Designing a small binder for a bacterial YCII-related domain-containing protein

Target sequence: MNQSDGSGGSKPTTTAPATAPTKAPAPVDAPAGFDAELAQKLGADEMGMRGYVLVILKSSSTPVPAGPERDEMFRGHFANMKRLAKEGKLALAGPLDGVDGWRGLFVLAVPDIEQAKALVATDPVVSKGEMIPELHRYYGSAALMQVNDLHAKIAKKQF

Starting binder sequence: MWTRTMILDFAYLAKAYWMDGKNEEARELIKEVKEEAEKLGDPKVKLAVRYLAQDGLLDYLNQ

Predicted complex (target, then binder):
């Protein structure tokens, strides 16, 4: 077995893109107002979209009883949401109307279901069995990555 | 506009602010929660909001 077979010594490093400006210019066919730098920053594909995981938090049949433990569970739940938003992993969150036990909606900016499962497992409402997460791959506008920043500019009361 | 579930979720958020010493945020939010509970008119929801606020938050809001 010769060591030079598959690992062929010289690297084919020939074609580093020698013409790299720090940012690629917008294509000449882009619609007016297209922002190539923003599209790249937000992880947008050519349709302005990206992958997410949609999470529906549903009530379980075994809620944590009212009292200090339930209070602390929800305190931890809200702190976890704030942490994930600060890390850029929670693009959108909000309560639902409770129909069929649907209590909340997250849009997680993570690449797959397994990473989303790991994130939702860190939420006390999931780990203590208050809520059951239902996860779905979601293809949505990369603009969702800007929602939290825009919300701060349009909310007179910041919660 | 707020449903029962939304009212109760925001009541727990207000309590979380109070537990963290963020008294102004808790005060402002629980006022909105109480107003929405009155609009909904569900006695169980109003009682649950009152219970969640009993650990001093009601006294803070009353003065």
């Amino acid at each position: 077995m010769n060591q030079s077979d598959g690992s062929g010594g010289s690297k084919p490093t020939t074609t580093a893109p020698a013409t790299a400006p720090t940012k690629a210019p917008a294509p000449v066919d882009a619609p007016a107002g297209f922002d190539a730098e923003l599209a790249q920053k937000l992880g947008a594909d050519e349709m302005g979209m990206r992958g997410y995981v949609l999470v529906i938090l549903k009530s379980s049949s075994t809620p944590v009883p009212a009292g200090p433990e339930r209070d602390e569970m929800f305190r931890g739940h809200f702190a976890n949401m704030k942490r994930l938003a600060k890390e850029g992993k929670l693009a959108l969150a909000g309560p639902l109307d409770g129909v069929d036990g649907w209590r909340g909606l997250f849009v997680l900016a993570v690449p797959d279901i397994e990473q989303a499962k790991a994130l939702v497992a860190t939420d006390p409402v999931v780990s203590k069995g208050e809520m059951i997460p239902e996860l779905h791959r979601y293809y949505g506008s990369a603009a969702l990555m800007q929602v939290n920043d825009l919300h701060a500019k349009i909310a007179k009361k910041q919660f | 506009m707020w449903t029962r579930t939304m009212i109760l979720d925001f009541a727990y958020l207000a309590k979380a602010y109070w537990m963290d010493g963020k008294n102004e945020e808790a005060r402002e939010l629980i006022k909105e929660v109480k107003e929405e509970a009155e609009k909904l008119g569900d006695p169980k929801v109003k009682l649950a909001v009152r219970y969640l606020a009993q650990d001093g938050l009601l006294d803070y809001l009353n003065q």

All structures and binding effects here are model predictions, so experiments might show something different.

What happens to binding if we change M to K at position 6 and L to F at position 29 of the starting binder, our first baseline? Result: Predicted binding gets much weaker. In the baseline, M6 on the first helix rests against the target's P95, L96 and D97, while L29 on the second helix meets the target's F159. The variant cannot be placed reliably on the target. A charge at position 6 or a bulkier ring at 29 could disturb these contacts, but their effects cannot be separated.

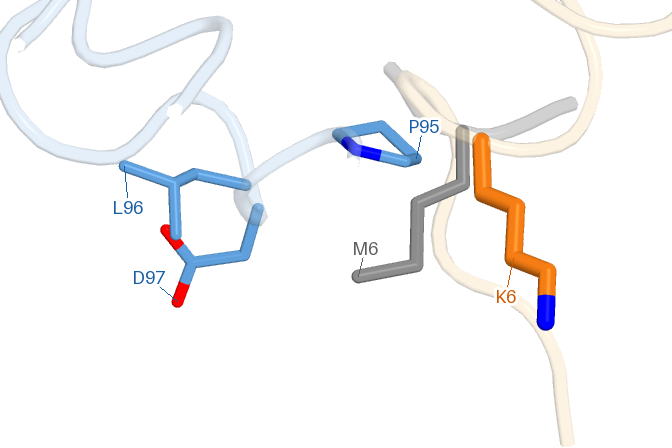
M to K at position 6 beside the target's P95, L96 and D97, with the old side chain gray, the new one orange and target residues blue. Here and below, any dashes link polar atoms that lie close in one sampled model; the text follows the consensus of the predictions, so the two can differ.

Is Y to W at position 12 a gain or a loss for binding? Result: Seemingly a large loss, by the prediction. The binder's Y12, on the first helix, hydrogen bonds to the target's R70 and lies against R70 and F74. With tryptophan, no dependable bound arrangement emerges. Both residues are aromatic, so the likely trouble is the larger ring, the missing hydroxyl, or both.

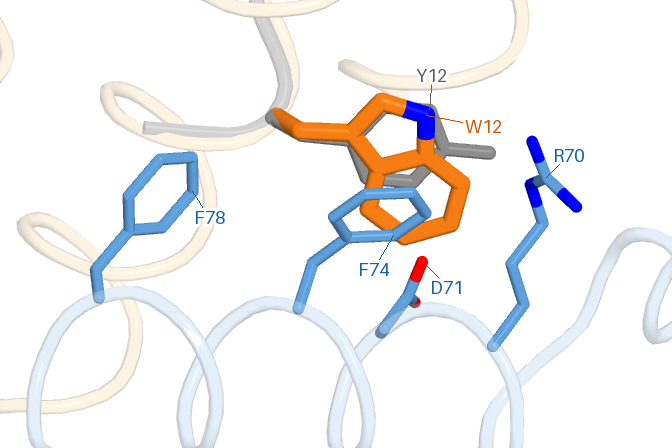
Y to W at position 12, laid onto the baseline's pose, with the target's R70, D71, F74 and F78.

With D to W at position 9 and M to R at position 19, is binding stronger or weaker? Result: Far weaker, as modelled. The binder's D9 only grazes the target's F78, P95 and R103, while M19, farther along the same helix, leans on the target's D71 and R75. The variant's position on the target is uncertain. Tryptophan may be too large, or the new arginine may be repelled by R75; either could account for the loss.

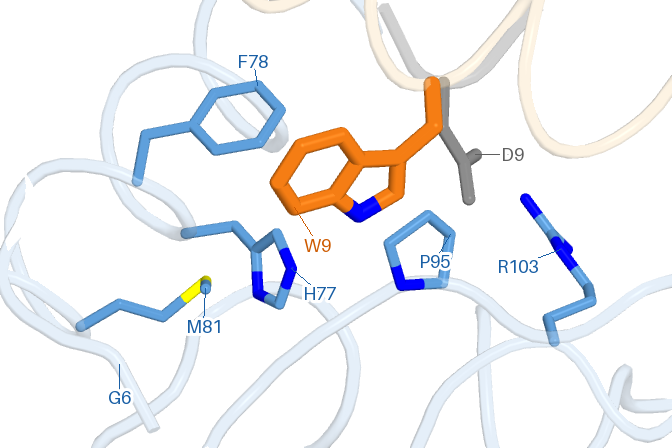
D to W at position 9, with target residues including F78, P95 and R103.

Would the binder bind better or worse after M to R at position 6, Y to T at position 12 and K to G at position 15? Result: Much worse, the prediction suggests. These mutations replace M6 beside the target's P95, remove the ring that meets R70 and F74, and give up K15's salt bridge to the target's D71. Glycine also tends to loosen a helix. No trustworthy complex is found, and no single mutation can be blamed.

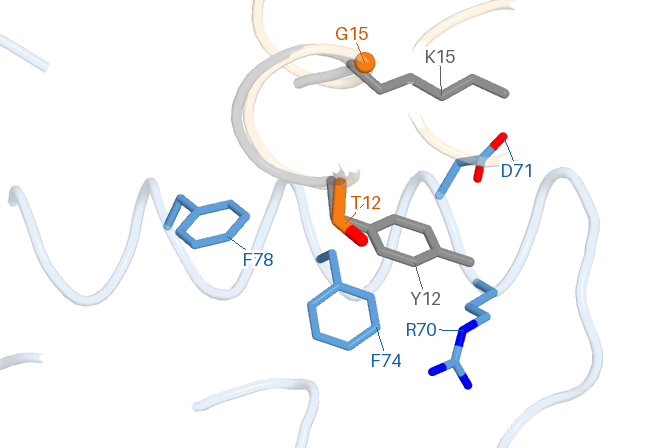
Y to T at position 12 and K to G at position 15, laid onto the baseline's pose, with the target's R70, D71, F74 and F78.

Is D to Y at position 20 worth making? Result: Probably not; binding is predicted to fall sharply. The binder's D20, late in the first helix, forms a salt bridge with the target's R75. Tyrosine is bulky and uncharged, and the variant has no convincing placement. Since this is the only mutation, it suggests that a small acidic residue facing R75 matters.

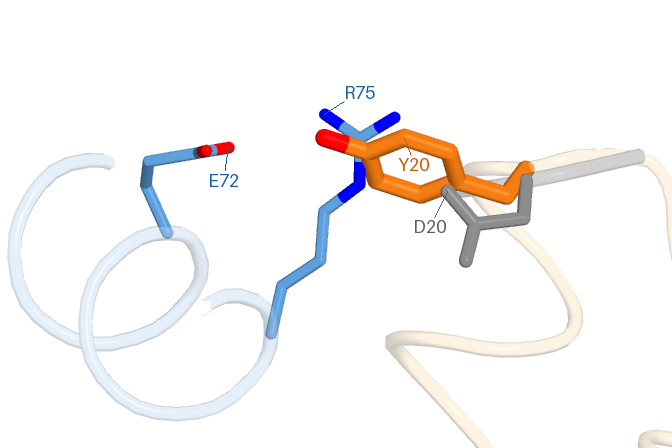
D to Y at position 20, laid onto the baseline's pose, with the target's E72 and R75.

If L to E at position 8 and Y to L at position 17 were adopted, would they be worth keeping? Result: Yes, predicted binding improves, and this variant becomes the baseline. Both sit on the first helix. Leucine at 17 touches the target's F159 just as tyrosine does, so that contact does not require a ring. Position 8 has no lasting target contact with either side chain. The contacts do not explain the gain or show which mutation supplies it.

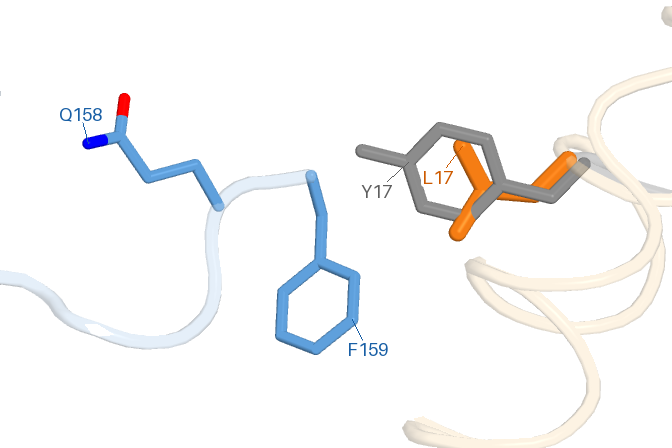
Y to L at position 17, with the target's Q158 and F159.

What happens to binding if we go with R to E at position 50? Result: Predicted binding is roughly unchanged, and the baseline stays. This position on the binder's third helix makes no consistent contact with the target before or after, which probably explains why even a charge reversal is tolerated.

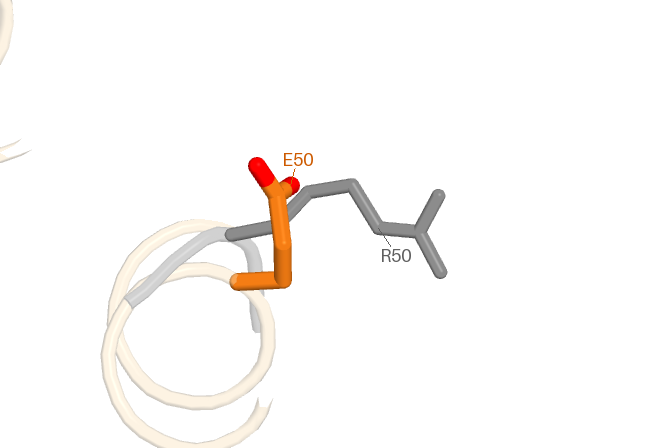
R to E at position 50, with no target residue close enough to be drawn.

Do L to E at position 17 and D to H at position 20 add up to a gain or a loss? Result: Seemingly a heavy loss of predicted binding. The baseline has L17 against the target's F159 and D20 paired with the target's R75; the variant cannot be located with confidence. Glutamate is a poor partner for a nonpolar ring, and histidine lacks the negative charge that attracts arginine. This fits the earlier tyrosine result at 20, though either mutation could be responsible.

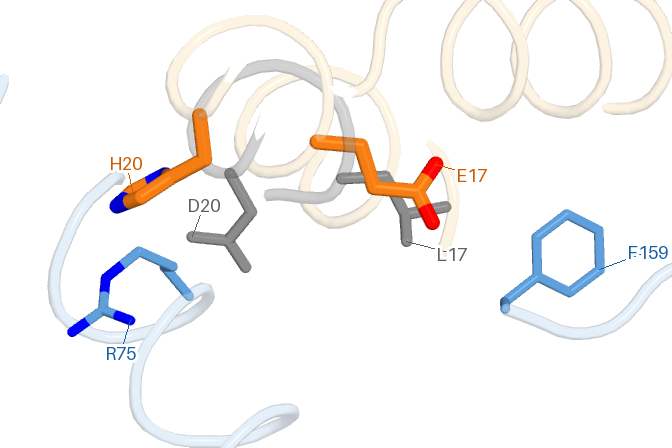
D to H at position 20 and L to E at position 17, with the target's R75 and F159.

Stronger or weaker: which word fits binding after M to P at position 6 and L to P at position 13? Result: Weaker, by a wide computed margin. In the baseline, M6 covers the target's P95 to D97 stretch and L13 meets the target's F78. The variant yields no reliable complex. Proline cannot donate the backbone hydrogen bond a helix relies on, so these substitutions may distort the helix that carries most of the interface.

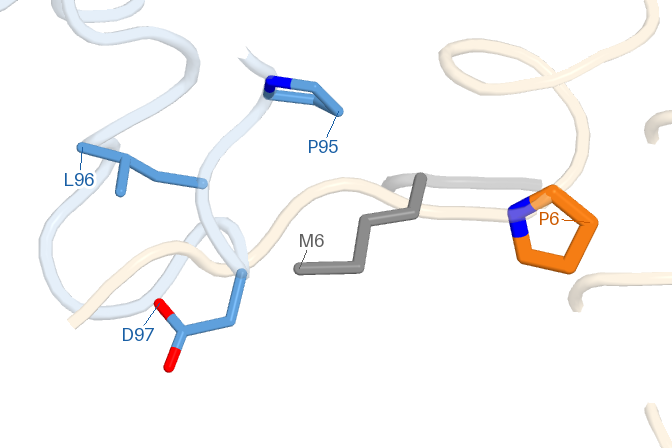
M to P at position 6, laid onto the baseline's pose, with the target's P95, L96 and D97.

Would the binder bind better or worse after L to K at position 13? Result: Neither; predicted binding is similar, and the baseline is retained. Lysine keeps leucine's contact with the target's F78 and also reaches the target's F159, which the binder's E28 now touches too. Lysine's long carbon chain can plausibly stand in for leucine against an aromatic ring. The added contacts bring no evident benefit.

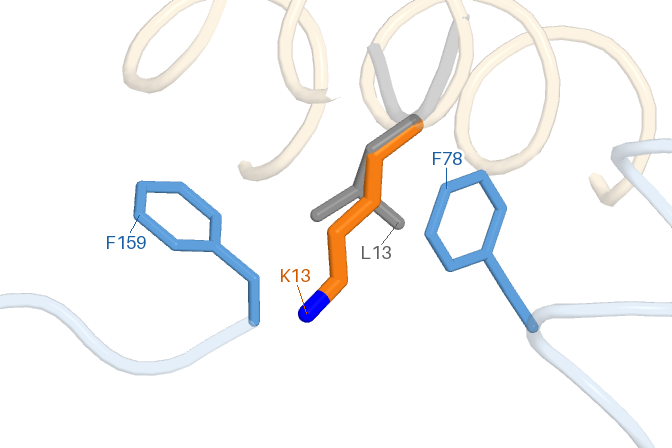
L to K at position 13, with the target's F78 and F159.

Consider D to Y at position 9 together with Y to L at position 12. Worth it? Result: Probably not; a drop in binding is expected. In the current baseline, D9 forms a salt bridge with the target's R103, which Y9 trades for contact with the target's F78 and P95. L12 still meets F74 and adds F78, but loses the hydrogen bond and contact with R70. The binder's A16 also reaches F78. The new nonpolar contacts apparently fail to make up for the lost polar ones, though each mutation's share is unknown.

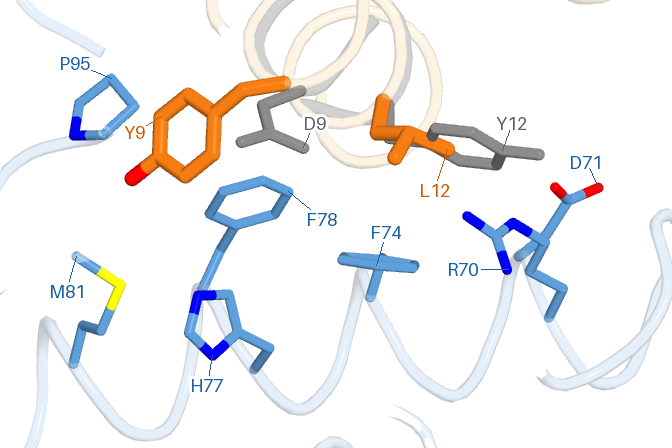
Y to L at position 12 and D to Y at position 9, with target residues including R70, F74, F78 and P95.

If T to N at position 5 were adopted, would it be worth keeping for binding? Result: Yes, modelled binding improves, making this the new baseline. Near the start of the first helix, T5 rests against the target's G98. Asparagine keeps that contact, lies against R103 and hydrogen bonds to the backbone of the target's L96 and R103. Its amide can both donate and accept hydrogen bonds, which likely suits this exposed backbone. Elsewhere, the binder's E8 gains a salt bridge to the target's R70, and D9 settles against F78 and P95.

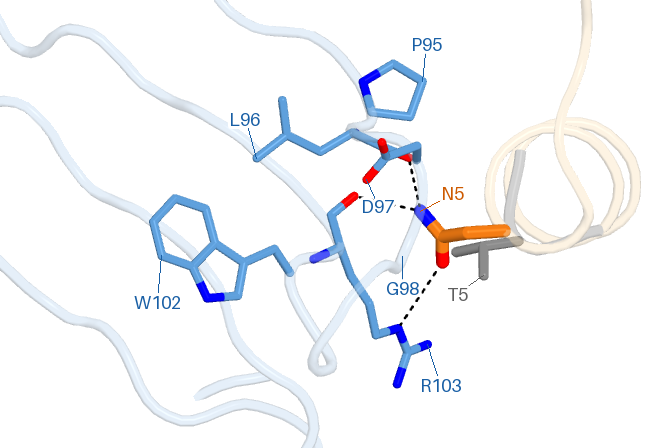
T to N at position 5, with target residues including L96, G98 and R103.

What happens to binding with A to F at position 16? Result: It is predicted to get much weaker, so the baseline stands. The binder's small A16 sits against the target's R75. Phenylalanine also touches the target's D71, F74 and F78, and the binder's Y12 picks up D71. However, N5 loses the target's G98, and D9 loses F78 and P95. The ring may act as a wedge, making local contacts while shifting the rest of the helix out of place.

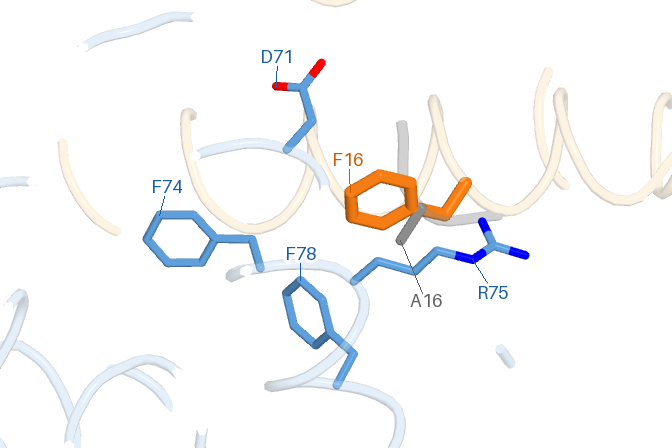
A to F at position 16, with the target's D71, F74, R75 and F78.

Is the variant with D to I at position 9, R to K at position 27 and K to M at position 34 a gain or a loss? Result: Seemingly a gain in predicted binding, and all three mutations enter the baseline. Isoleucine keeps aspartate's contacts with the target's F78 and P95 and adds F74, a nonpolar setting that should suit it. The binder's E8 gains a salt bridge to the target's R103, and Y12 reaches D71. Positions 27 and 34, on the second helix, have no regular target contact before or after. I9 is thus the likeliest contributor, although it is not tested alone.

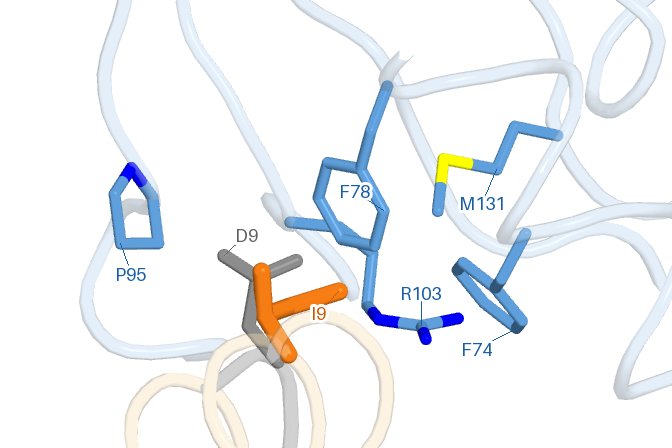
D to I at position 9, with target residues including F74, F78, P95 and R103.

After R to E at position 4 and L to I at position 52, is binding stronger or weaker? Result: Stronger, as computed, and the baseline takes both mutations. Position 4, in the first helix, holds no steady contact with the target either way. On the third helix, L52 only brushes the target's D71, and I52 has no lasting contact, while the neighbouring Y51 now meets the target's A66. A small adjustment of that helix might help, but the contacts leave the gain largely unexplained.

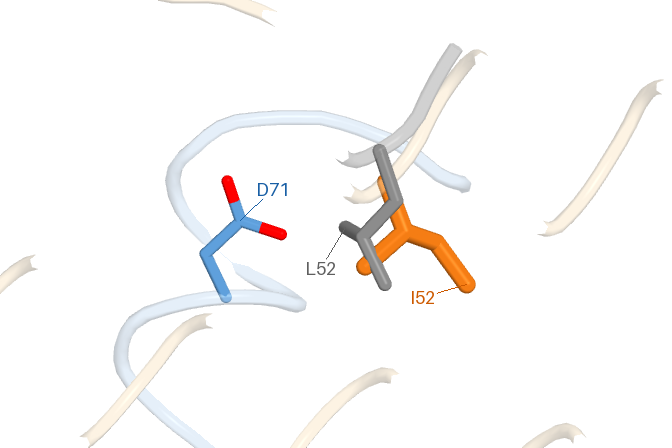
L to I at position 52, with the target's D71.

Would the binder bind better or worse after E to D at position 25? Result: Neither, it should be similar according to the prediction, so E25 stays. Both acidic side chains touch the target's F159 from the second helix, and in the variant the binder's E28 also rests against the target's K157. This contact seems to tolerate a slightly shorter side chain.

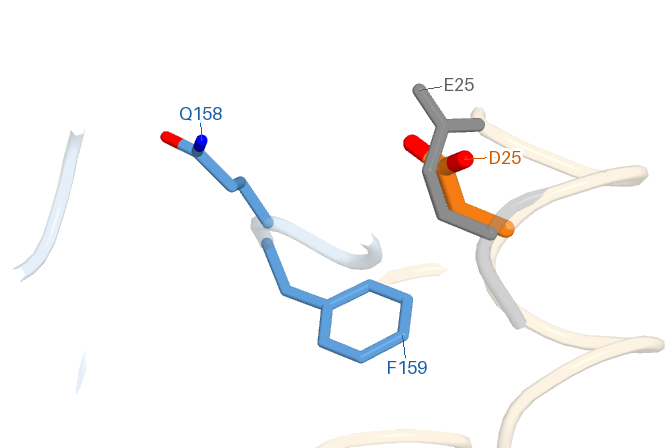
E to D at position 25, with the target's Q158 and F159.

How about T to S at position 3 with E to D at position 28: worth it? Result: Not for binding; no real change is expected, and neither mutation is kept. In the binder's opening loop, serine preserves threonine's contact with the target's D97 and the hydrogen bond to its backbone, probably because both carry a hydroxyl. On the second helix, either acid at 28 only skims the target's K157.

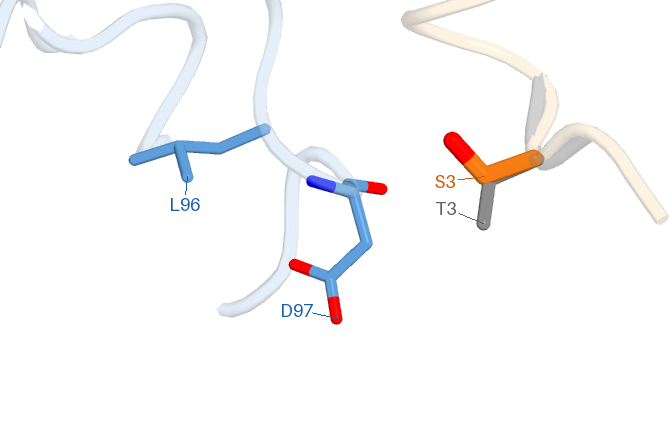
T to S at position 3, with the target's L96 and D97.

The best design overall is the baseline reached with the mutations at positions 4 and 52. It differs from the start by E4, N5, E8, I9, L17, K27, M34 and I52. Its interface is confidently modelled, and it is predicted to bind far better than the starting binder.

Final binder sequence: MWTENMIEIFAYLAKALWMDGKNEEAKELIKEVMEEAEKLGDPKVKLAVRYIAQDGLLDYLNQ

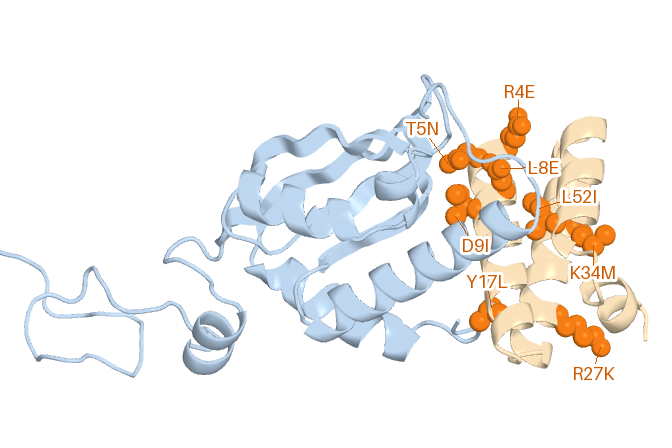
The whole final complex, with the target pale blue, the binder pale orange and side chains that differ from the start as orange spheres.

The predictions favor an intact first helix carrying most of the interface. At its beginning, they favor a hydroxyl at binder position 3 for the backbone of the target's D97, and asparagine at 5 for the backbone of L96 and R103. Nonpolar M6, I9 and F10 gather around the target's P95, with I9 also reaching F74 and F78. Position 12 does best as tyrosine, which combines ring contacts with a hydrogen bond to R70. Position 13 accepts leucine or lysine against F78, while 16 appears to need a small residue.

Around this core, the favored design matches charges: binder E8 with the target's R70 and R103, K15 with D71, D20 with R75, and E32 with K157. M19 lies against D71, E72 and R75, and L17 and L29 provide nonpolar partners for F159.

The predictions argue most directly against tryptophan at 12, phenylalanine at 16 and tyrosine at 20. Prolines or glycine in the first helix, positive charges at 6 or 19, a negative charge at 17 and large rings at 9 also look risky, though they appear only in combined variants. Extra contacts alone do not ensure better predicted binding, especially when they cost existing ones.